The surface this nanobody covers, on a DUF4905 domain-containing protein from Sphingobacterium, is a patch of strands and loops mixing aromatic, aliphatic and charged side chains.

Target: MANQIISKAFNALFTYPIWRIEVDATHRLIAIETRNPDDTFPYFNVITFEGDQVLRDFRGISKEWVLAGIQCQKLVLKKISSHSPSDAGIQVVDCYDPTQQETWFNYIFLGMADQRIILRPKMIEDGLQQFLNLNTMTMEAKNDRSVKPFDSSIVYPVIYNGKIPQFLADFTMDDEVWINVLNDYFIWAFYEKTNNNHFQIRIVRSTKDELLESAVVVSQLSLKFFSIYFMVGKQIFLLTDNKREFVSYLV

Starting nanobody: QVQLQESGGGLVQAGGSLRLSCAASGRTFSIKIMGWFRQAPGKEREFVAAILLRNGRTNYADSVKGRFTISRDNAKNTVYLQMNSLKPEDTAVYYCAANDYVLLLIGFYYWGQGTQVTVSS

Computed backbone of the complex, before any changes:
Amino acid sequence: MANQIISKAFNALFTYPIWRIEVDATHRLIAIETRNPDDTFPYFNVITFEGDQVLRDFRGISKEWVLAGIQCQKLVLKKISSHSPSDAGIQVVDCYDPTQQETWFNYIFLGMADQRIILRPKMIEDGLQQFLNLNTMTMEAKNDRSVKPFDSSIVYPVIYNGKIPQFLADFTMDDEVWINVLNDYFIWAFYEKTNNNHFQIRIVRSTKDELLESAVVVSQLSLKFFSIYFMVGKQIFLLTDNKREFVSYLV
Amino acid sequence: QVQLQESGGGLVQAGGSLRLSCAASGRTFSIKIMGWFRQAPGKEREFVAAILLRNGRTNYADSVKGRFTISRDNAKNTVYLQMNSLKPEDTAVYYCAANDYVLLLIGFYYWGQGTQVTVSS
């Protein structure tokens, strides 16, 4: 029991299916876009890395609003449109007090930098890019060389292309095997086919030569995901088949 | 904003082949995944295939696995769906979809207008 590291951190259930996930690793917050399947209307959620609800079902301005990011304890939303030449619209919402919010309909979201939104005015097609400082909520010229690129701290496992180690030989892996390294251990992940076209996800922790621990972390999947999990620090995050549950394990 | 235009649909006999194309235009540098969905009359839209643009990794619905192949040409911002061994049940409007997010195979934000594929027996 002292070496049981693979343990469930949380299982969070959302009102609607999950569409997008963004992470603030510094403040240990996760932003989650969900949409009502009946009308595709967006609702935004924020939870801690422990699964505690910080913001629940924050209603989007319209169907065209999507999750753009989360930083500095602020939820960042952007407008996209399939019916307009312009994707202008940015909303920033304090995660802990959503009444503290601001919306700009005249700026186009271009991306995230460290503690900043990169944006430009919609009226100037190739206009100068600016920053919105997420700590001060003020606009800045995008010429400050001290501003670092955004680092999500998200780590994805990679597909293992080598010879499968013997300690994994007894598993019924379906398709590729994924690998990551954490604290001198290897973290393996793969799908296992179960009866009747369902899959489960197994995580294996090992040394170079020896299996240490194995756990099934998600079961009853009818589909495989492109990314079998994502990781921040020692914590992995996964979806379940209904796409309304967000599951996390410490590894 | 991103615009998607499908082409290559048409009428084909059962057992035949057809190749669909989807060209992306506009702000395509942010697109990370493209895919195909289909909708038969009176049915819900269903997933067919998707491809990650960065590394070419693919995913297929079980109903088309082994018969359909998705591929990409990043220089042309175009993806293709090669459909072999076509069956009458493959008859549908085929839609191209795209997203600037790759974590999950859910929730595509950009859609084409669709192209009709009809497989006659």

Residues are numbered sequentially along each chain, not by an antibody scheme. All structures and effects on binding here are computed, not measured. Each design mutates the baseline, the best nanobody so far.

Is L104→I/Y110→F predicted to gain or lose affinity? In CDR3, L104 rests against target I18 and L239, and Y110 against target I80.

Result: Neither; predicted affinity holds about steady. I104 keeps target L239 and trades I18 for F230, while F110 keeps I80 and adds S82. Similar side chains seem to do similar jobs, and the baseline stays.

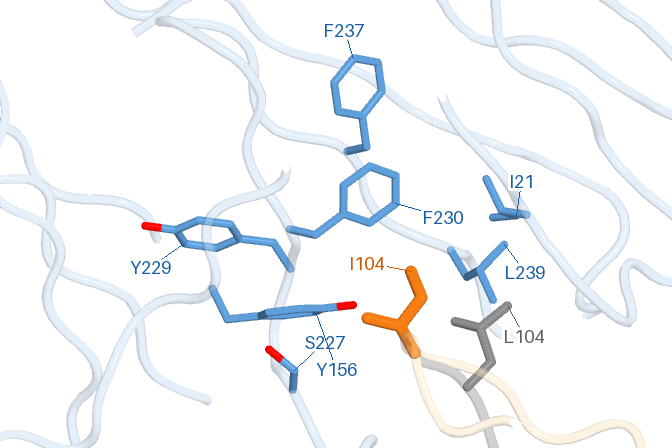
L104→I near target F230 and L239, with the old side chain gray, the new one orange and target residues blue. Throughout, dashed lines are the polar contacts of just the one model drawn; a bond that most other predictions lack is treated as absent in the text.

Does D100→F improve recognition of the target? This CDR3 aspartate forms salt bridges with target R20 and K78.

Result: No, predicted recognition worsens. F100 lies against target R20 and I80, but a neutral ring probably cannot make up for the lost charge pairing.

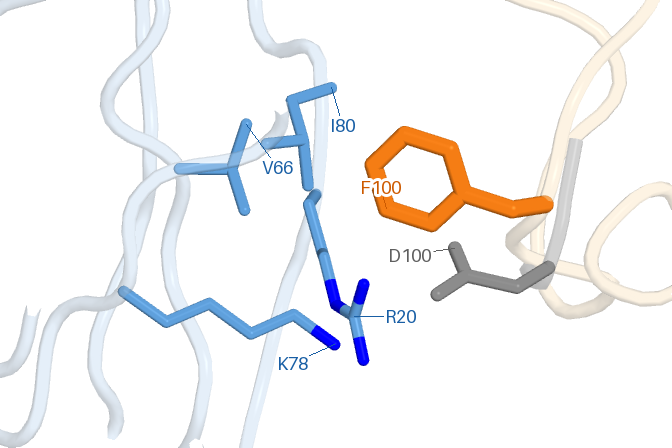
D100→F beside target R20, K78 and I80.

Would Y101→H loosen the nanobody's grip? Y101, in CDR3, packs against target R20 and I21 and hydrogen-bonds to the I21 backbone.

Result: Yes, the modelled grip loosens. Histidine keeps both I21 interactions but loses R20, suggesting that the larger ring earns its place against the arginine.

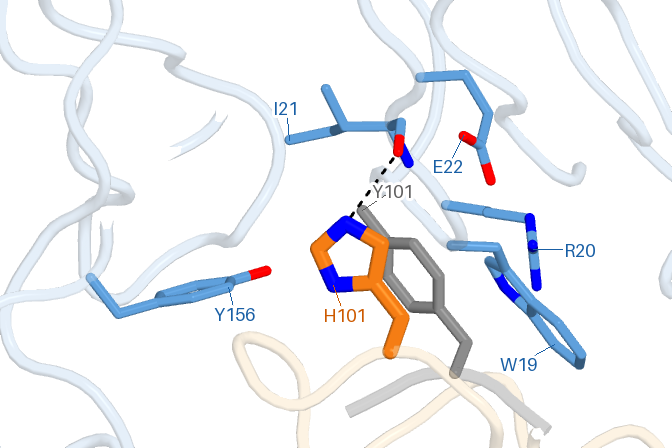
Y101→H with target R20 and I21.

Is N99→T/L103→G predicted to be a stronger or weaker binder than the baseline? Both sit in CDR3, where N99 has no consistent target contact and L103 leans on target I21 and F230.

Result: Stronger, by prediction, and it becomes the baseline. T99 makes no lasting contact either, and G103 only grazes the target. Their neighbours, however, gain backbone hydrogen bonds: V102 to target Y156, and L104 to target F226. Some CDR2 contacts are lost. Glycine may let the loop settle closer, though this design cannot separate the two mutations.

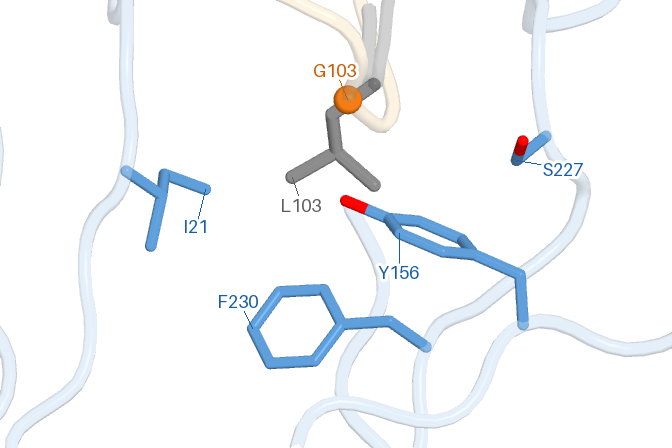
L103→G among target I21, Y156, S227 and F230.

Does L105→G strengthen or weaken the complex? In the new baseline, this CDR3 leucine contacts target F225, L239 and K243.

Result: It strengthens the predicted complex and is carried forward. G105 just brushes target I18, W19 and R20. The two new backbone bonds and the salt bridge to target K78 disappear, but CDR2 recovers: A50 and L52 return to target F226, and R57 to target E176. Removing bulk may help both loops fit at once.

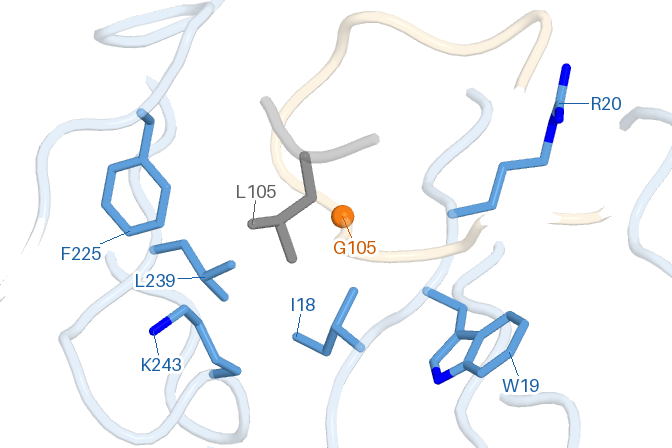
L105→G with target I18, W19, R20, F225, L239 and K243.

Does R57→H/L104→W tighten or loosen the hold on the target? R57, in CDR2, forms a salt bridge with target E176, packs on W178 and F226, and hydrogen-bonds to the F226 backbone. L104 now nestles in a largely hydrophobic site that includes target I21, F230, F237 and L239.

Result: The hold is predicted to loosen. H57 touches only target I159. W104 keeps most of its site, but backbone bonds from V102 to target S227 and from I106 to target I18 vanish. Either mutation could be responsible.

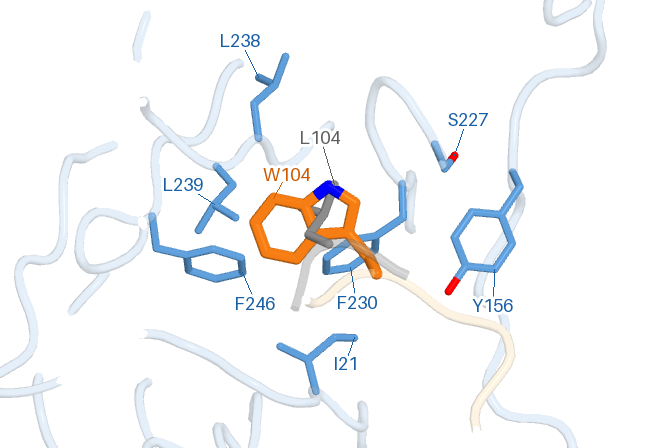
L104→W amid target I21, F230, L239 and F246.

Is T58→W/G105→L expected to gain or lose affinity? T58, in CDR2, only skims target F226, and G105 makes little contact.

Result: A loss is expected. W58 finds no stable partner. L105 regains its earlier contacts, and CDR2 again gives up packing on target F226 and the E176 salt bridge. That mirrors the earlier glycine gain and points to leucine, although tryptophan may contribute.

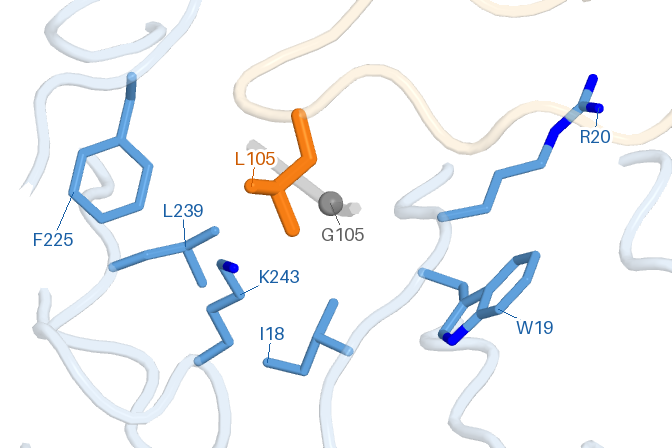
G105→L near target F225, L239 and K243.

Does R57→Y improve recognition? The arginine reaches from CDR2 to target E176, W178 and F226.

Result: No, computed recognition is about the same, so arginine stays. Tyrosine hydrogen-bonds to target E176 and packs on F226, which suggests that a neutral side chain can serve if it reaches both.

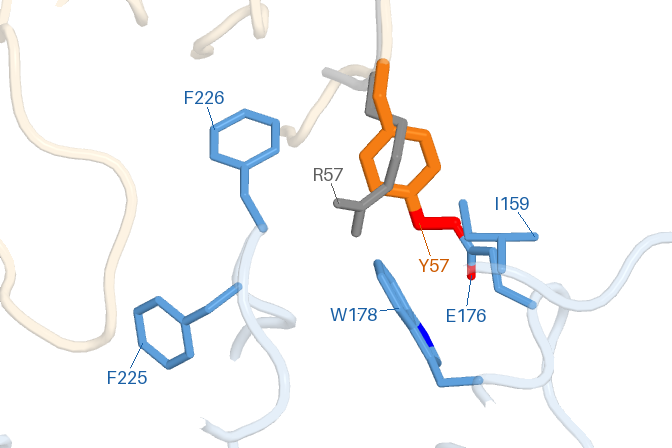
R57→Y beside target E176, W178 and F226.

If Y109→L were made, would the nanobody lose grip? This CDR3 tyrosine touches target W19, R20, E33, V66 and I80, and hydrogen-bonds to E33.

Result: Yes, the predicted grip loosens sharply. Leucine retains only target W19. The site appears to need a broad ring with a polar tip, and leucine offers neither.

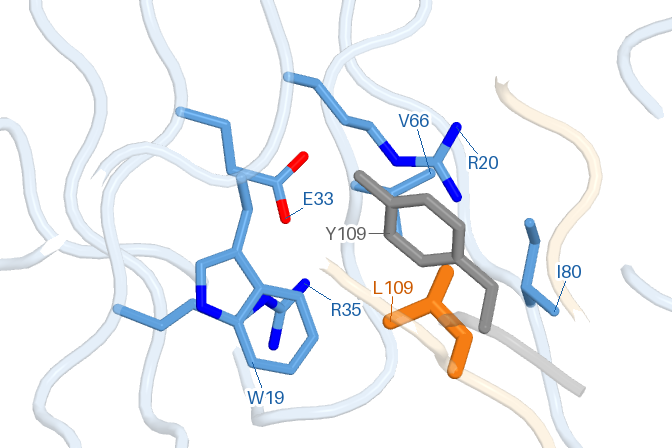
Y109→L among target W19, R20, E33, V66 and I80.

Is I33→H modelled as a stronger or weaker binder? I33, in CDR1, sits against target F226.

Result: Neither; it is predicted to be about level with the baseline, which stands. H33 has no regular contact, and L52 and R57 also lose their packing on target F226. A regained salt bridge between D100 and target K78 may help compensate.

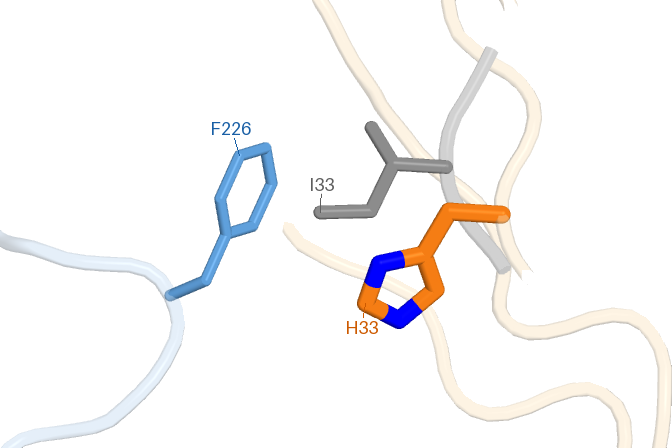
I33→H next to target F226.

Is the complex strengthened or weakened by L52→Y? This CDR2 leucine also packs on target F226.

Result: Neither, in the prediction, and leucine is kept. Tyrosine meets the same ring, so either hydrophobic shape seems acceptable. Meanwhile, V102 swaps its backbone bond from target S227 to Y156.

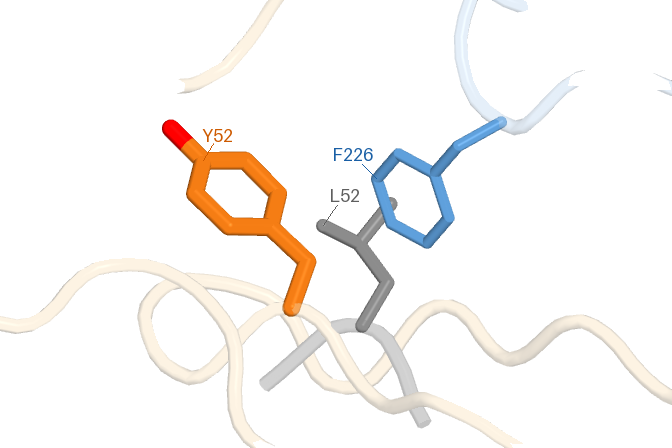
L52→Y against target F226.

Does G103→L weaken or strengthen the grip? This CDR3 glycine makes only glancing contact with target Y156 and S227.

Result: It weakens the computed grip. Leucine packs on target Y156 and F230, but V102 loses its bond to target S227, and L104 loses target I21 and F237. The side chain seems to displace its neighbours. With T99 still present, this supports glycine's part in the earlier paired gain.

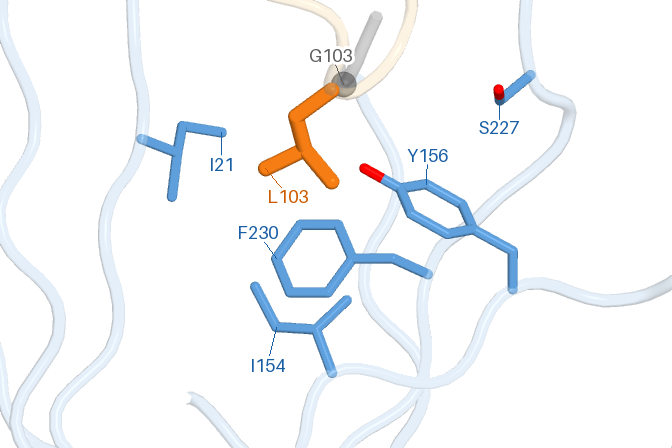
G103→L near target Y156, S227 and F230.

Is V102→S predicted to raise or lower affinity? V102, in CDR3, engages the target through a backbone hydrogen bond with S227.

Result: Predicted affinity rises, making this the baseline. Serine keeps that bond, while I106 loses a backbone bond to target W19. The contacts do not explain the gain, though a small polar side chain may suit a position that binds through its backbone.

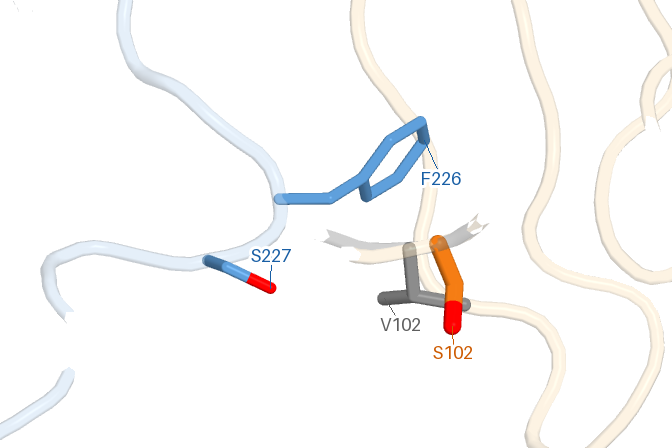
V102→S beside target F226 and S227.

Does L104→Y bring better recognition? The CDR3 leucine currently rests on target S227, F230, L238 and L239.

Result: No, recognition is predicted to worsen. Tyrosine keeps those contacts and adds hydrogen bonds to target Y156, I228 and L239, yet backbone bonds from S102 to target S227 and from I106 to target I18 are lost. The tryptophan design showed the same losses, so a large ring may push the loop out of place.

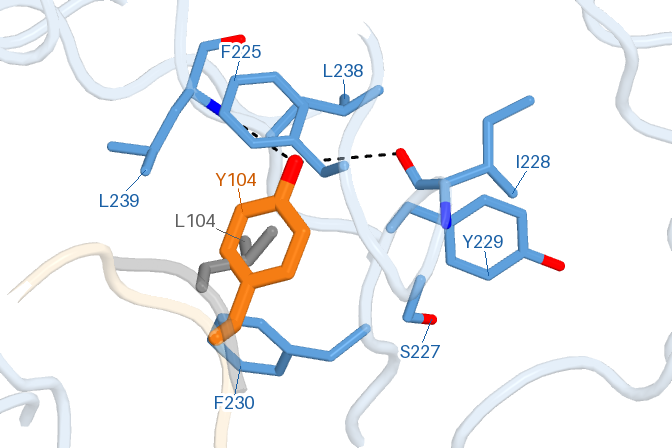
L104→Y among target S227, I228, F230 and L239.

The best design carries N99→T/V102→S/L103→G/L105→G. It is predicted to bind far better than the starting nanobody, with a confidently modelled interface.

Final nanobody: QVQLQESGGGLVQAGGSLRLSCAASGRTFSIKIMGWFRQAPGKEREFVAAILLRNGRTNYADSVKGRFTISRDNAKNTVYLQMNSLKPEDTAVYYCAATDYSGLGIGFYYWGQGTQVTVSS

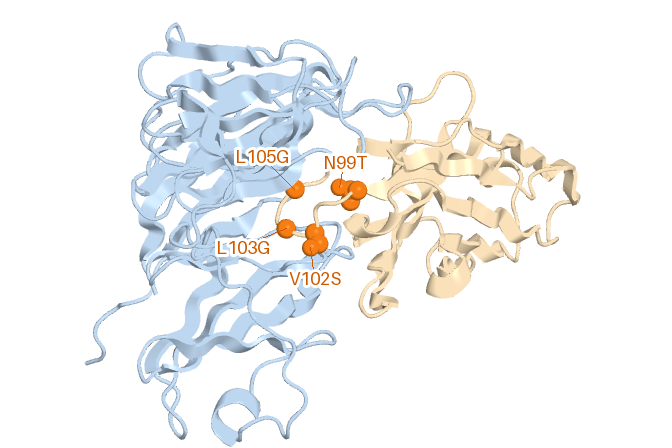
The final complex, with the target pale blue, the nanobody pale orange and side chains that differ from the start as orange spheres.

What does this target want? The predictions favor a CDR3 anchored by tyrosine at 109, near target W19 and E33, with aspartate at 100 and tyrosine at 101 both engaging target R20. Between these anchors, they prefer serine at 102, glycine at 103 and 105, and a medium aliphatic side chain at 104, against target F230 and L239. Around target F226 there is more freedom: nanobody position 33 tolerates histidine, 52 takes leucine or tyrosine, and 57 takes arginine or tyrosine, both of which reach target E176. The predictions argue against shrinking either anchoring tyrosine, replacing the charge at 100 with a ring, or adding bulk at 103 to 105, even when that bulk makes new contacts.